# Fitting an antibody to CowN

A phenylalanine sits in a loop of CowN, the N(2)-fixation sustaining protein from Dechloromonas aromatica. Its greasy ring stands out in a site rich in acidic side chains, and that site is our target.

Target sequence: MPQDCACRKTDRYVSFQDIDCTGNARRLMEHLDRQLSIPGRSTAFWEYFAKKRAGSAAAKPDDLFLIHSNINQFREFFEQWNDSDALSLLLQIEEECC

Starting antibody variable domains: VH: QVQLQESGPGLVKPSETLSLTCTVSGFPVSSHANHWVRQAPGKGLEWLGVIKVRGRTTYNTPFTSRLTISVDTSKNQFSLKLSSVTAADTAVYYCARGNQLALDHWGQGTLVTVSS VL: EIVLTQSPDFQSVTPKEKVTITCRASQSVYKVLHWYQQKPDQSPKLLIKHASTLESGIPSRFSGSGSGTDFTLTINSLEAEDAATYYCQQAYSSPRTFGQGTKLEIK

Predicted complex (target, then binder):
Amino acid sequence: MPQDCACRKTDRYVSFQDIDCTGNARRLMEHLDRQLSIPGRSTAFWEYFAKKRAGSAAAKPDDLFLIHSNINQFREFFEQWNDSDALSLLLQIEEECC
Amino acid sequence: QVQLQESGPGLVKPSETLSLTCTVSGFPVSSHANHWVRQAPGKGLEWLGVIKVRGRTTYNTPFTSRLTISVDTSKNQFSLKLSSVTAADTAVYYCARGNQLALDHWGQGTLVTVSS
Amino acid sequence: EIVLTQSPDFQSVTPKEKVTITCRASQSVYKVLHWYQQKPDQSPKLLIKHASTLESGIPSRFSGSGSGTDFTLTINSLEAEDAATYYCQQAYSSPRTFGQGTKLEIK
């Protein structure tokens, strides 16, 4: 898992045929945002994560990189709130996009 | 059109290494996770392992010390090596492509017999 | 390791009957459960992915349902070509595991 943080950008965004890695990362972030909009589900970690995701004016990290860098946090969060579709998508991203 | 085809020796002696190659077409071998599954005669399916898109592998627990899955992107192939085989390793071996965590295309299978 | 137990092991069925096959997981696999069909002397073929999504090209008489630990494959109005062995597979947790299989024969 920790070695996955060093993925190259070009390898993450395009796979041959049928695999939309950029789109799947965006969809996972949409699942996260929906869950975090429910009162009581955000934590200090997710507030910190929001700052990382916003980045700086010069550089924003891409969604795929953020997901791979925090994959256990995503898994634990979606397990906690029983988001089966998000869990399936997270596992697909891990296997197919990294 | 997506195709996978297993190749390799059909007979392997006990204690030697079983070596199989899966040649894929219709997709780059590195664009999907790729799996090996086997089926002993008259028995069910047994998952052996996967090589993921970036080359990481995961093996079924009984095989972690004996199994190596590797990929050769220049030939559009991935391979299986299973060391120290016994009669219990006699099976039909399938290669299969992963897509959305399912195995959406399979090779035709190749019987490997382990016998003196 | 997650054990998948299918029921029944074997069933002899009359054409046009409804057939139900179950798969029970030893712990939750959420919806990451797939169904395969294997006809005699053939490779397995994916039927259903993620519990309920029908794979392209599979007849609509096949359907799947369930989540967590209890899953069902249904064949509405069985046809002769459906004589096969059916396997569930979970891909939520490593190692991936298959059920022991359910063999359907035609009366």

The structures and binding effects here may be plausible, but all are computed, not measured. Numbering is sequential along each chain, and antibody residues are labelled heavy or light. Each round makes one change to the incumbent, the best design so far.

## Round 1: heavy Lys52

Would changing heavy lysine 52 to histidine beat the incumbent?

Result: Probably not; predicted binding is far worse.

This CDR-H2 lysine forms a salt bridge with target Glu94 and rests against Glu95. Histidine, shorter and mostly neutral, keeps only the Glu95 contact, so the lost bridge is the likely cause.

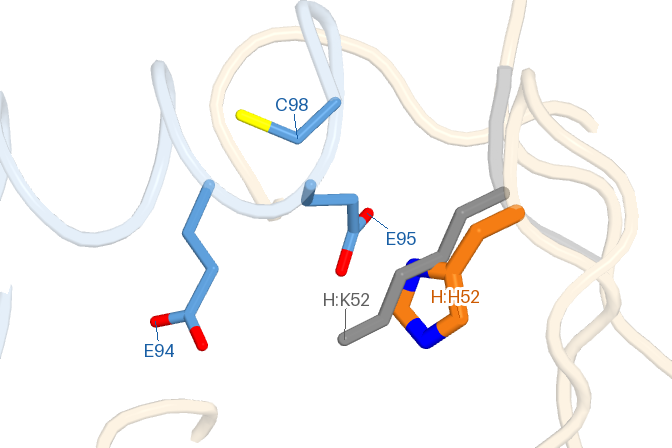
Heavy lysine 52 (gray) to histidine (orange), with target Glu94, Glu95 and Cys98 in blue. Each close-up shows one of several predicted models, with close polar atoms joined by dashes; the text counts only contacts that most of the models share.

## Round 2: light Tyr30

Would light tyrosine 30 to phenylalanine make the binder better?

Result: Probably not; modelled binding looks unchanged, so tyrosine stays.

The CDR-L1 ring still touches target Leu87, trading Ser84 for Glu79. Its hydroxyl appears dispensable.

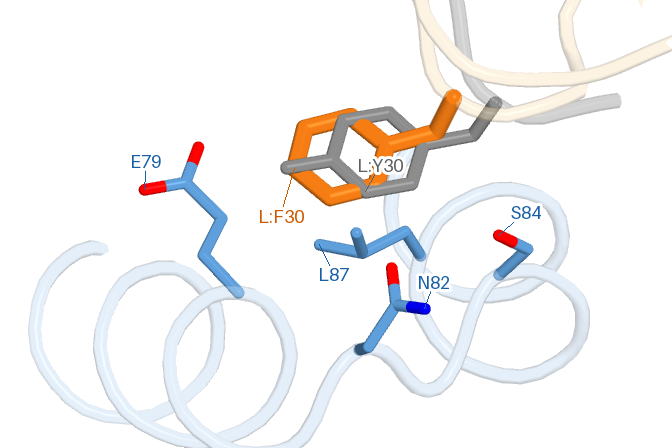
Light tyrosine 30 to phenylalanine, with target Glu79, Ser84 and Leu87.

## Round 3: light Val32

Is light valine 32 to arginine expected to keep, gain or lose binding?

Result: It is predicted to lose a great deal.

The small CDR-L1 valine sits against Ser88 on a target helix. Arginine cannot be placed reliably; it may simply be too large.

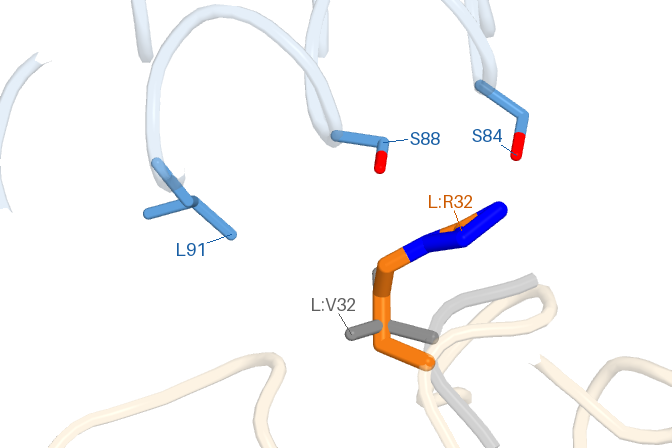
Light valine 32 to arginine, with target Ser84, Ser88 and Leu91.

## Round 4: heavy Val53

Does heavy valine 53 to isoleucine cost us anything?

Result: No; predicted binding holds, but without a gain valine stays.

In CDR-H2, valine touches target Glu96, whereas isoleucine meets Val14 and Cys98. Either branched hydrophobic side chain seems acceptable.

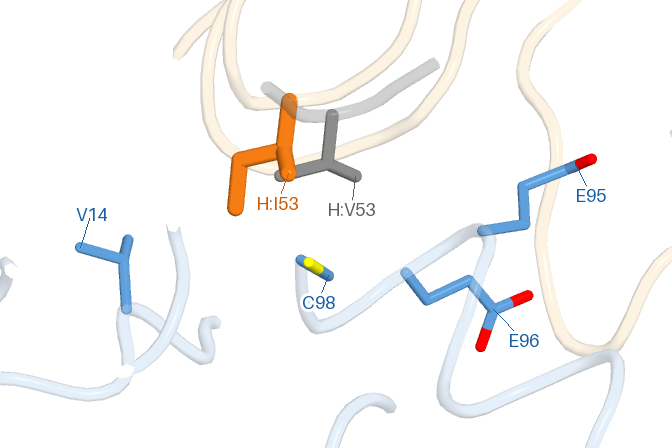
Heavy valine 53 to isoleucine, with target Val14, Glu96 and Cys98.

## Round 5: light Lys31

If we built light lysine 31 to tyrosine, would it beat the incumbent?

Result: Probably not; they are predicted to be even, so lysine stays.

This CDR-L1 lysine touches target Ser84. Tyrosine also reaches Ser88 and hydrogen-bonds to Asp85, a reminder that extra contacts need not bring improvement.

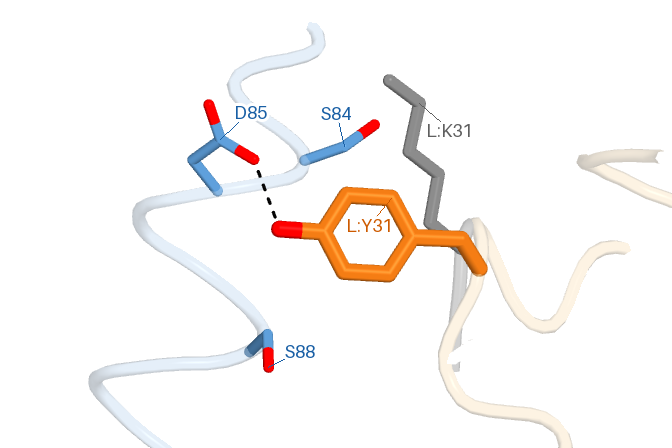
Light lysine 31 to tyrosine, with target Ser84, Asp85 and Ser88.

## Round 6: light Tyr92

Would light tyrosine 92 to asparagine improve the binder?

Result: Probably not; computed binding looks far worse.

The CDR-L3 tyrosine covers target Leu87 and Leu91 and hydrogen-bonds to Glu79. Asparagine only grazes target Arg75 and Leu91, apparently too short for either job.

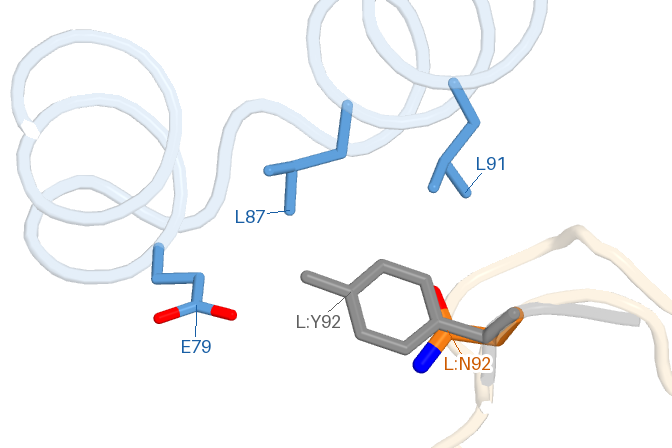
Light tyrosine 92 to asparagine, with target Glu79, Leu87 and Leu91.

## Round 7: heavy Ser31

Should we expect heavy serine 31 to arginine to keep, gain or lose binding?

Result: A gain is predicted, making this the incumbent.

Like serine, arginine touches target Phe16 from CDR-H1. Its long, positive side chain also forms a salt bridge with target Asp18, a plausible source of the gain.

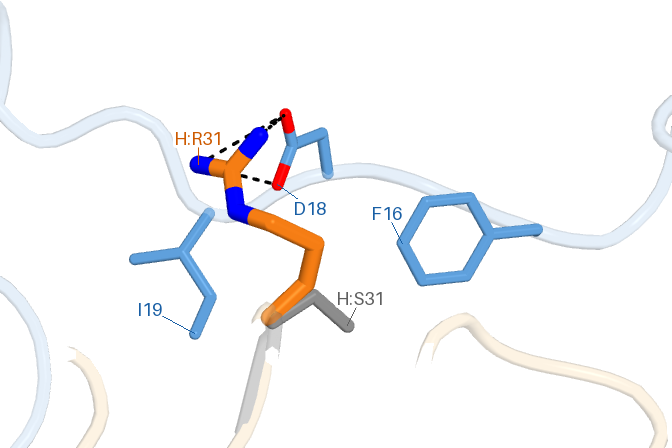
Heavy serine 31 to arginine, with target Phe16, Asp18 and Ile19.

## Round 8: light Tyr30

On this new incumbent, does light tyrosine 30 to phenylalanine cost anything?

Result: No; modelled binding holds, and tyrosine stays.

Both rings lie against target Glu79, Ser84 and Leu87, and phenylalanine adds Asn82. Again, the hydroxyl seems optional.

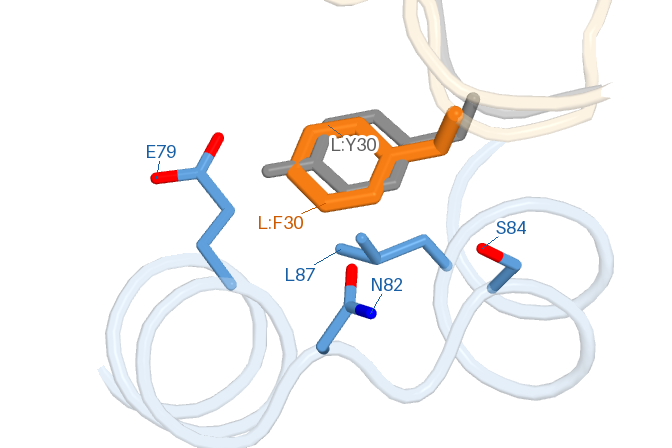
Light tyrosine 30 to phenylalanine, with target Glu79, Asn82, Ser84 and Leu87.

## Round 9: heavy Asn99

Would a variant changing heavy asparagine 99 to tyrosine outdo the incumbent?

Result: Most likely, yes; predicted binding improves, and the change is kept.

In CDR-H3, asparagine scarcely reaches target Glu96. Tyrosine settles against target Ile19, suggesting that an underused position now supplies hydrophobic contact.

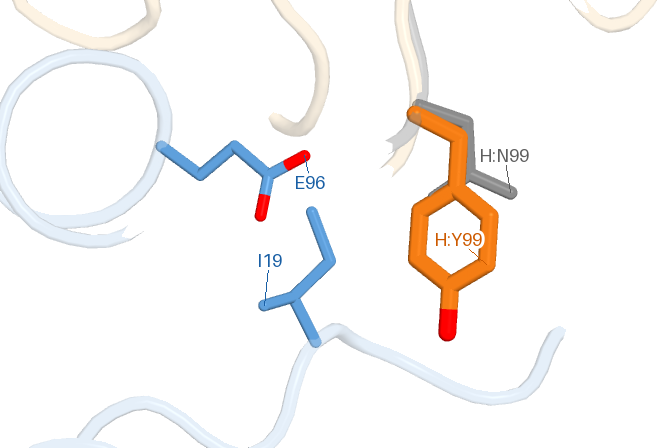
Heavy asparagine 99 to tyrosine, with target Ile19 and Glu96.

## Round 10: heavy His32

Would heavy histidine 32 to tyrosine make a better binder?

Result: Probably not; the prediction is about the same, so histidine stays.

Either CDR-H1 ring contacts target Phe16 and Ile19. Tyrosine adds a hydrogen bond to the target backbone at Gln17, without evident benefit.

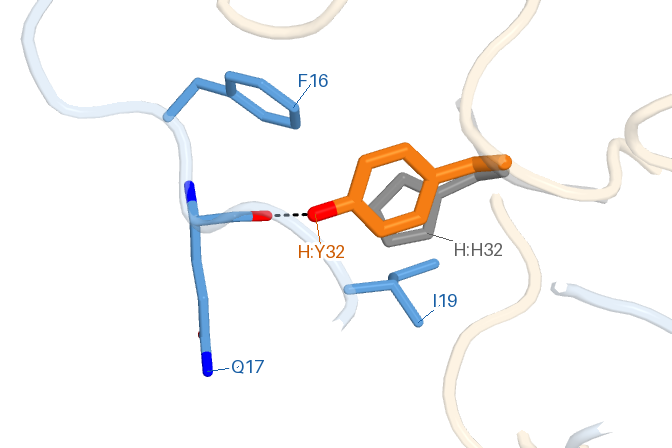
Heavy histidine 32 to tyrosine, with target Phe16, Gln17 and Ile19.

## Round 11: heavy Phe27

Is binding likely to hold, rise or fall with heavy phenylalanine 27 to methionine?

Result: It is predicted to fall slightly.

Both side chains touch target Phe16, but heavy Arg31 loses its bridge to target Asp18, and heavy Arg56 its hydrogen bond to target Cys98. The ring may help position CDR-H1.

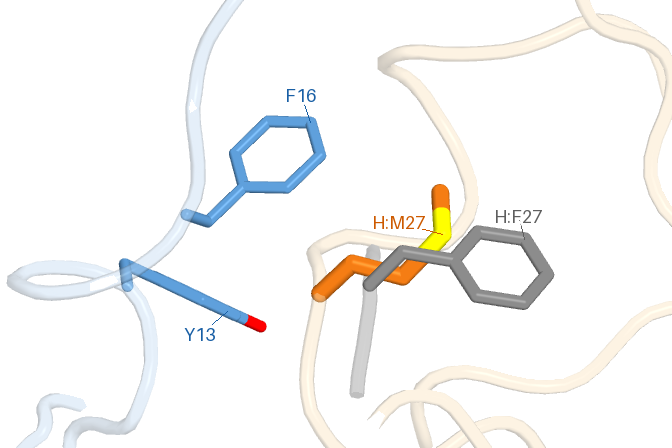
Heavy phenylalanine 27 to methionine, with target Tyr13 and Phe16.

## Round 12: light Lys31

Is there a cost to light lysine 31 to glutamine?

Result: No; computed binding holds, and the incumbent stands.

Glutamine keeps the contact with target Ser84 and adds a hydrogen bond to Asp85. Positive charge seems unnecessary here.

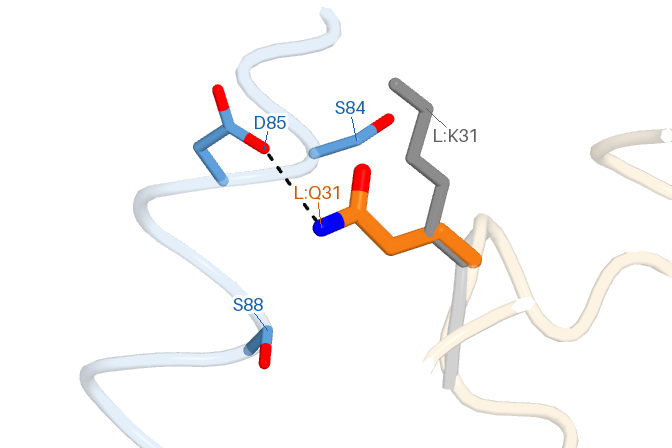
Light lysine 31 to glutamine, with target Ser84 and Asp85.

## Round 13: heavy Arg54

If built, would heavy arginine 54 to alanine beat the incumbent?

Result: Most likely, yes; modelled binding improves, and alanine is carried forward.

The CDR-H2 arginine leans on target Cys98, while alanine's backbone hydrogen-bonds to target Gln3. Shedding bulk may ease the fit, though the contacts do not settle the reason.

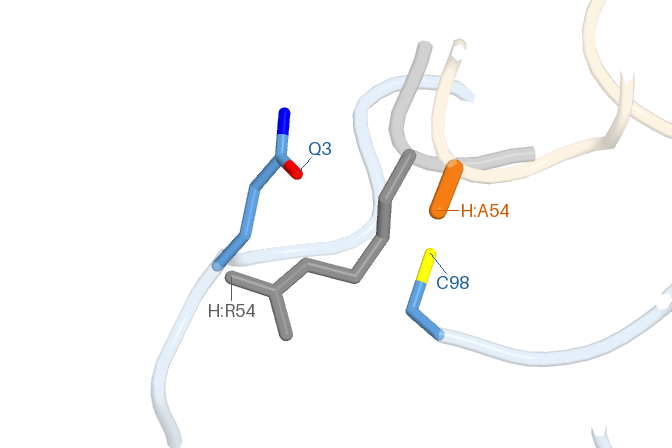
Heavy arginine 54 to alanine, with target Gln3 and Cys98.

## Round 14: light Tyr30

Would light tyrosine 30 to leucine make the binder better?

Result: Probably not; predicted binding looks worse.

Leucine keeps target Ser84 and Leu87 but misses Glu79, and light Lys31 and Val32 lose their helix contacts. Since phenylalanine is tolerated, the broad ring probably matters.

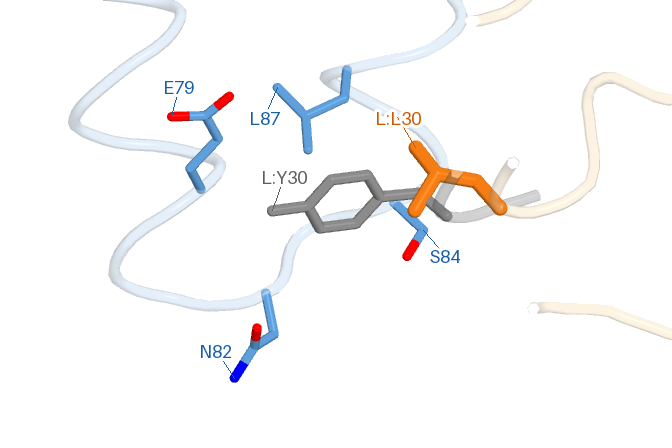
Light tyrosine 30 to leucine, with target Glu79, Ser84 and Leu87.

## Round 15: heavy Arg31

Is reverting heavy arginine 31 to serine expected to keep, gain or lose binding?

Result: It is predicted to keep it, and arginine stays.

Serine gives up target Phe16 and the Asp18 salt bridge but hydrogen-bonds to Gln17. New contacts may compensate, so arginine's earlier advantage seems to depend on the surrounding design.

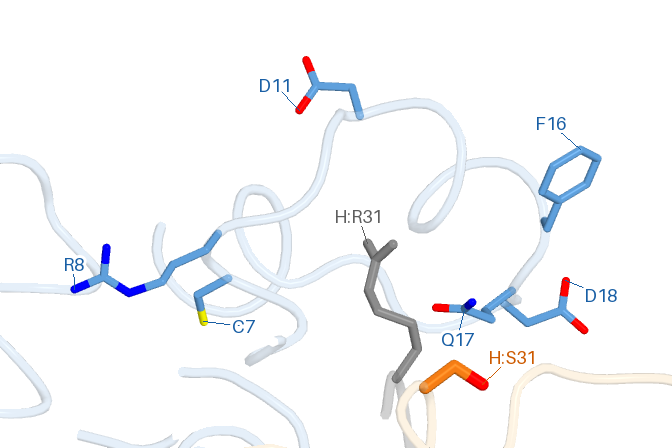
Heavy arginine 31 to serine, with target Phe16, Gln17 and Asp18.

## Round 16: heavy Leu101

Does heavy leucine 101 to asparagine cost us anything?

Result: Yes; computed binding drops.

This CDR-H3 leucine nestles against target Leu91, Gln92 and Glu95. Asparagine offers only a hydrogen bond to Glu95, apparently a poor exchange for hydrophobic packing.

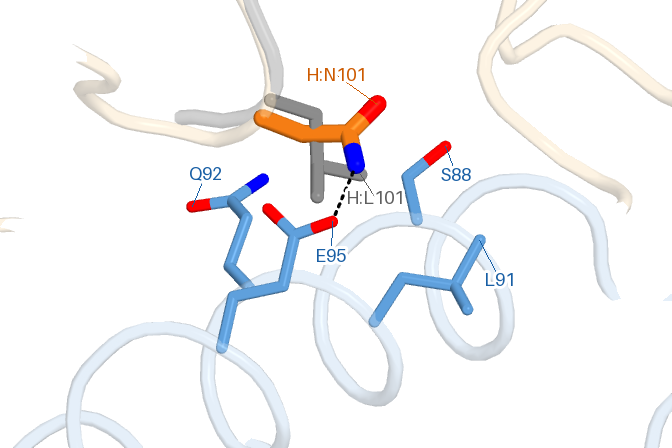
Heavy leucine 101 to asparagine, with target Leu91, Gln92 and Glu95.

## Round 17: heavy Lys52

Would changing heavy lysine 52 to tyrosine outdo the incumbent?

Result: Probably not; it is predicted to fall far short.

Tyrosine keeps contact with target Glu95 but loses the Glu94 salt bridge. The antibody shifts, shedding other polar contacts too. As with histidine, the missing charge is the likely culprit.

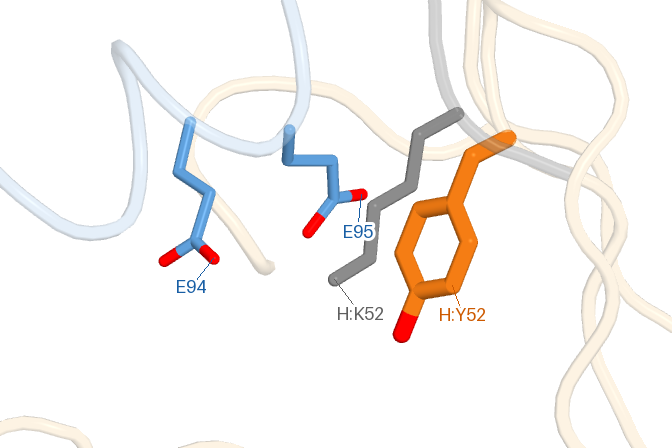
Heavy lysine 52 to tyrosine, with target Glu94 and Glu95.

## What CowN wants from a binder

The best design carries three heavy-chain changes: serine 31 to arginine, arginine 54 to alanine and asparagine 99 to tyrosine. It is predicted to bind far better than the start, with a confidently modelled interface.

Final sequence: VH: QVQLQESGPGLVKPSETLSLTCTVSGFPVSRHANHWVRQAPGKGLEWLGVIKVAGRTTYNTPFTSRLTISVDTSKNQFSLKLSSVTAADTAVYYCARGYQLALDHWGQGTLVTVSS VL: EIVLTQSPDFQSVTPKEKVTITCRASQSVYKVLHWYQQKPDQSPKLLIKHASTLESGIPSRFSGSGSGTDFTLTINSLEAEDAATYYCQQAYSSPRTFGQGTKLEIK

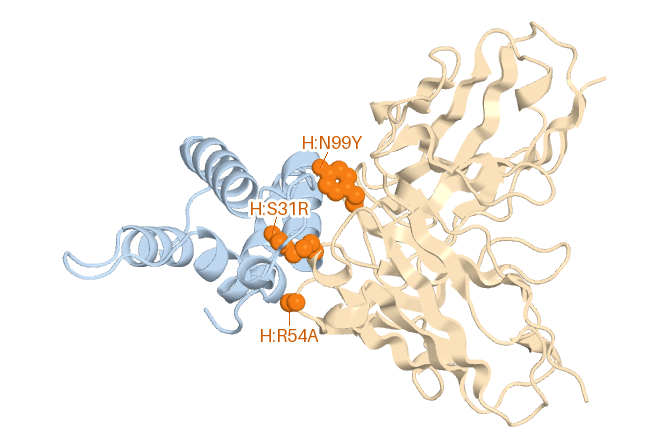
The final complex, with the target pale blue, the antibody pale orange and the changed side chains as orange spheres.

Against the target's helical surface, the predictions favor lysine at heavy 52 to pair with target Glu94, and hydrophobic leucine at heavy 101 beside target Leu91. They also favor tyrosine at light 92, an aromatic ring at light 30 and compact valine at light 32.

Around the target loop bearing Phe16 and Ile19, they favor tyrosine at heavy 99 and, mildly, phenylalanine at heavy 27. Arginine at heavy 31 helps in one setting but is replaceable in another. Near the target's termini, small alanine is preferred to arginine at heavy 54. Light 31, heavy 32 and heavy 53 tolerate the alternatives tried.

The predictions argue against trading the heavy 52 charge for a ring, putting bulky arginine at light 32, or replacing the packing side chains at light 92 and heavy 101 with short polar ones.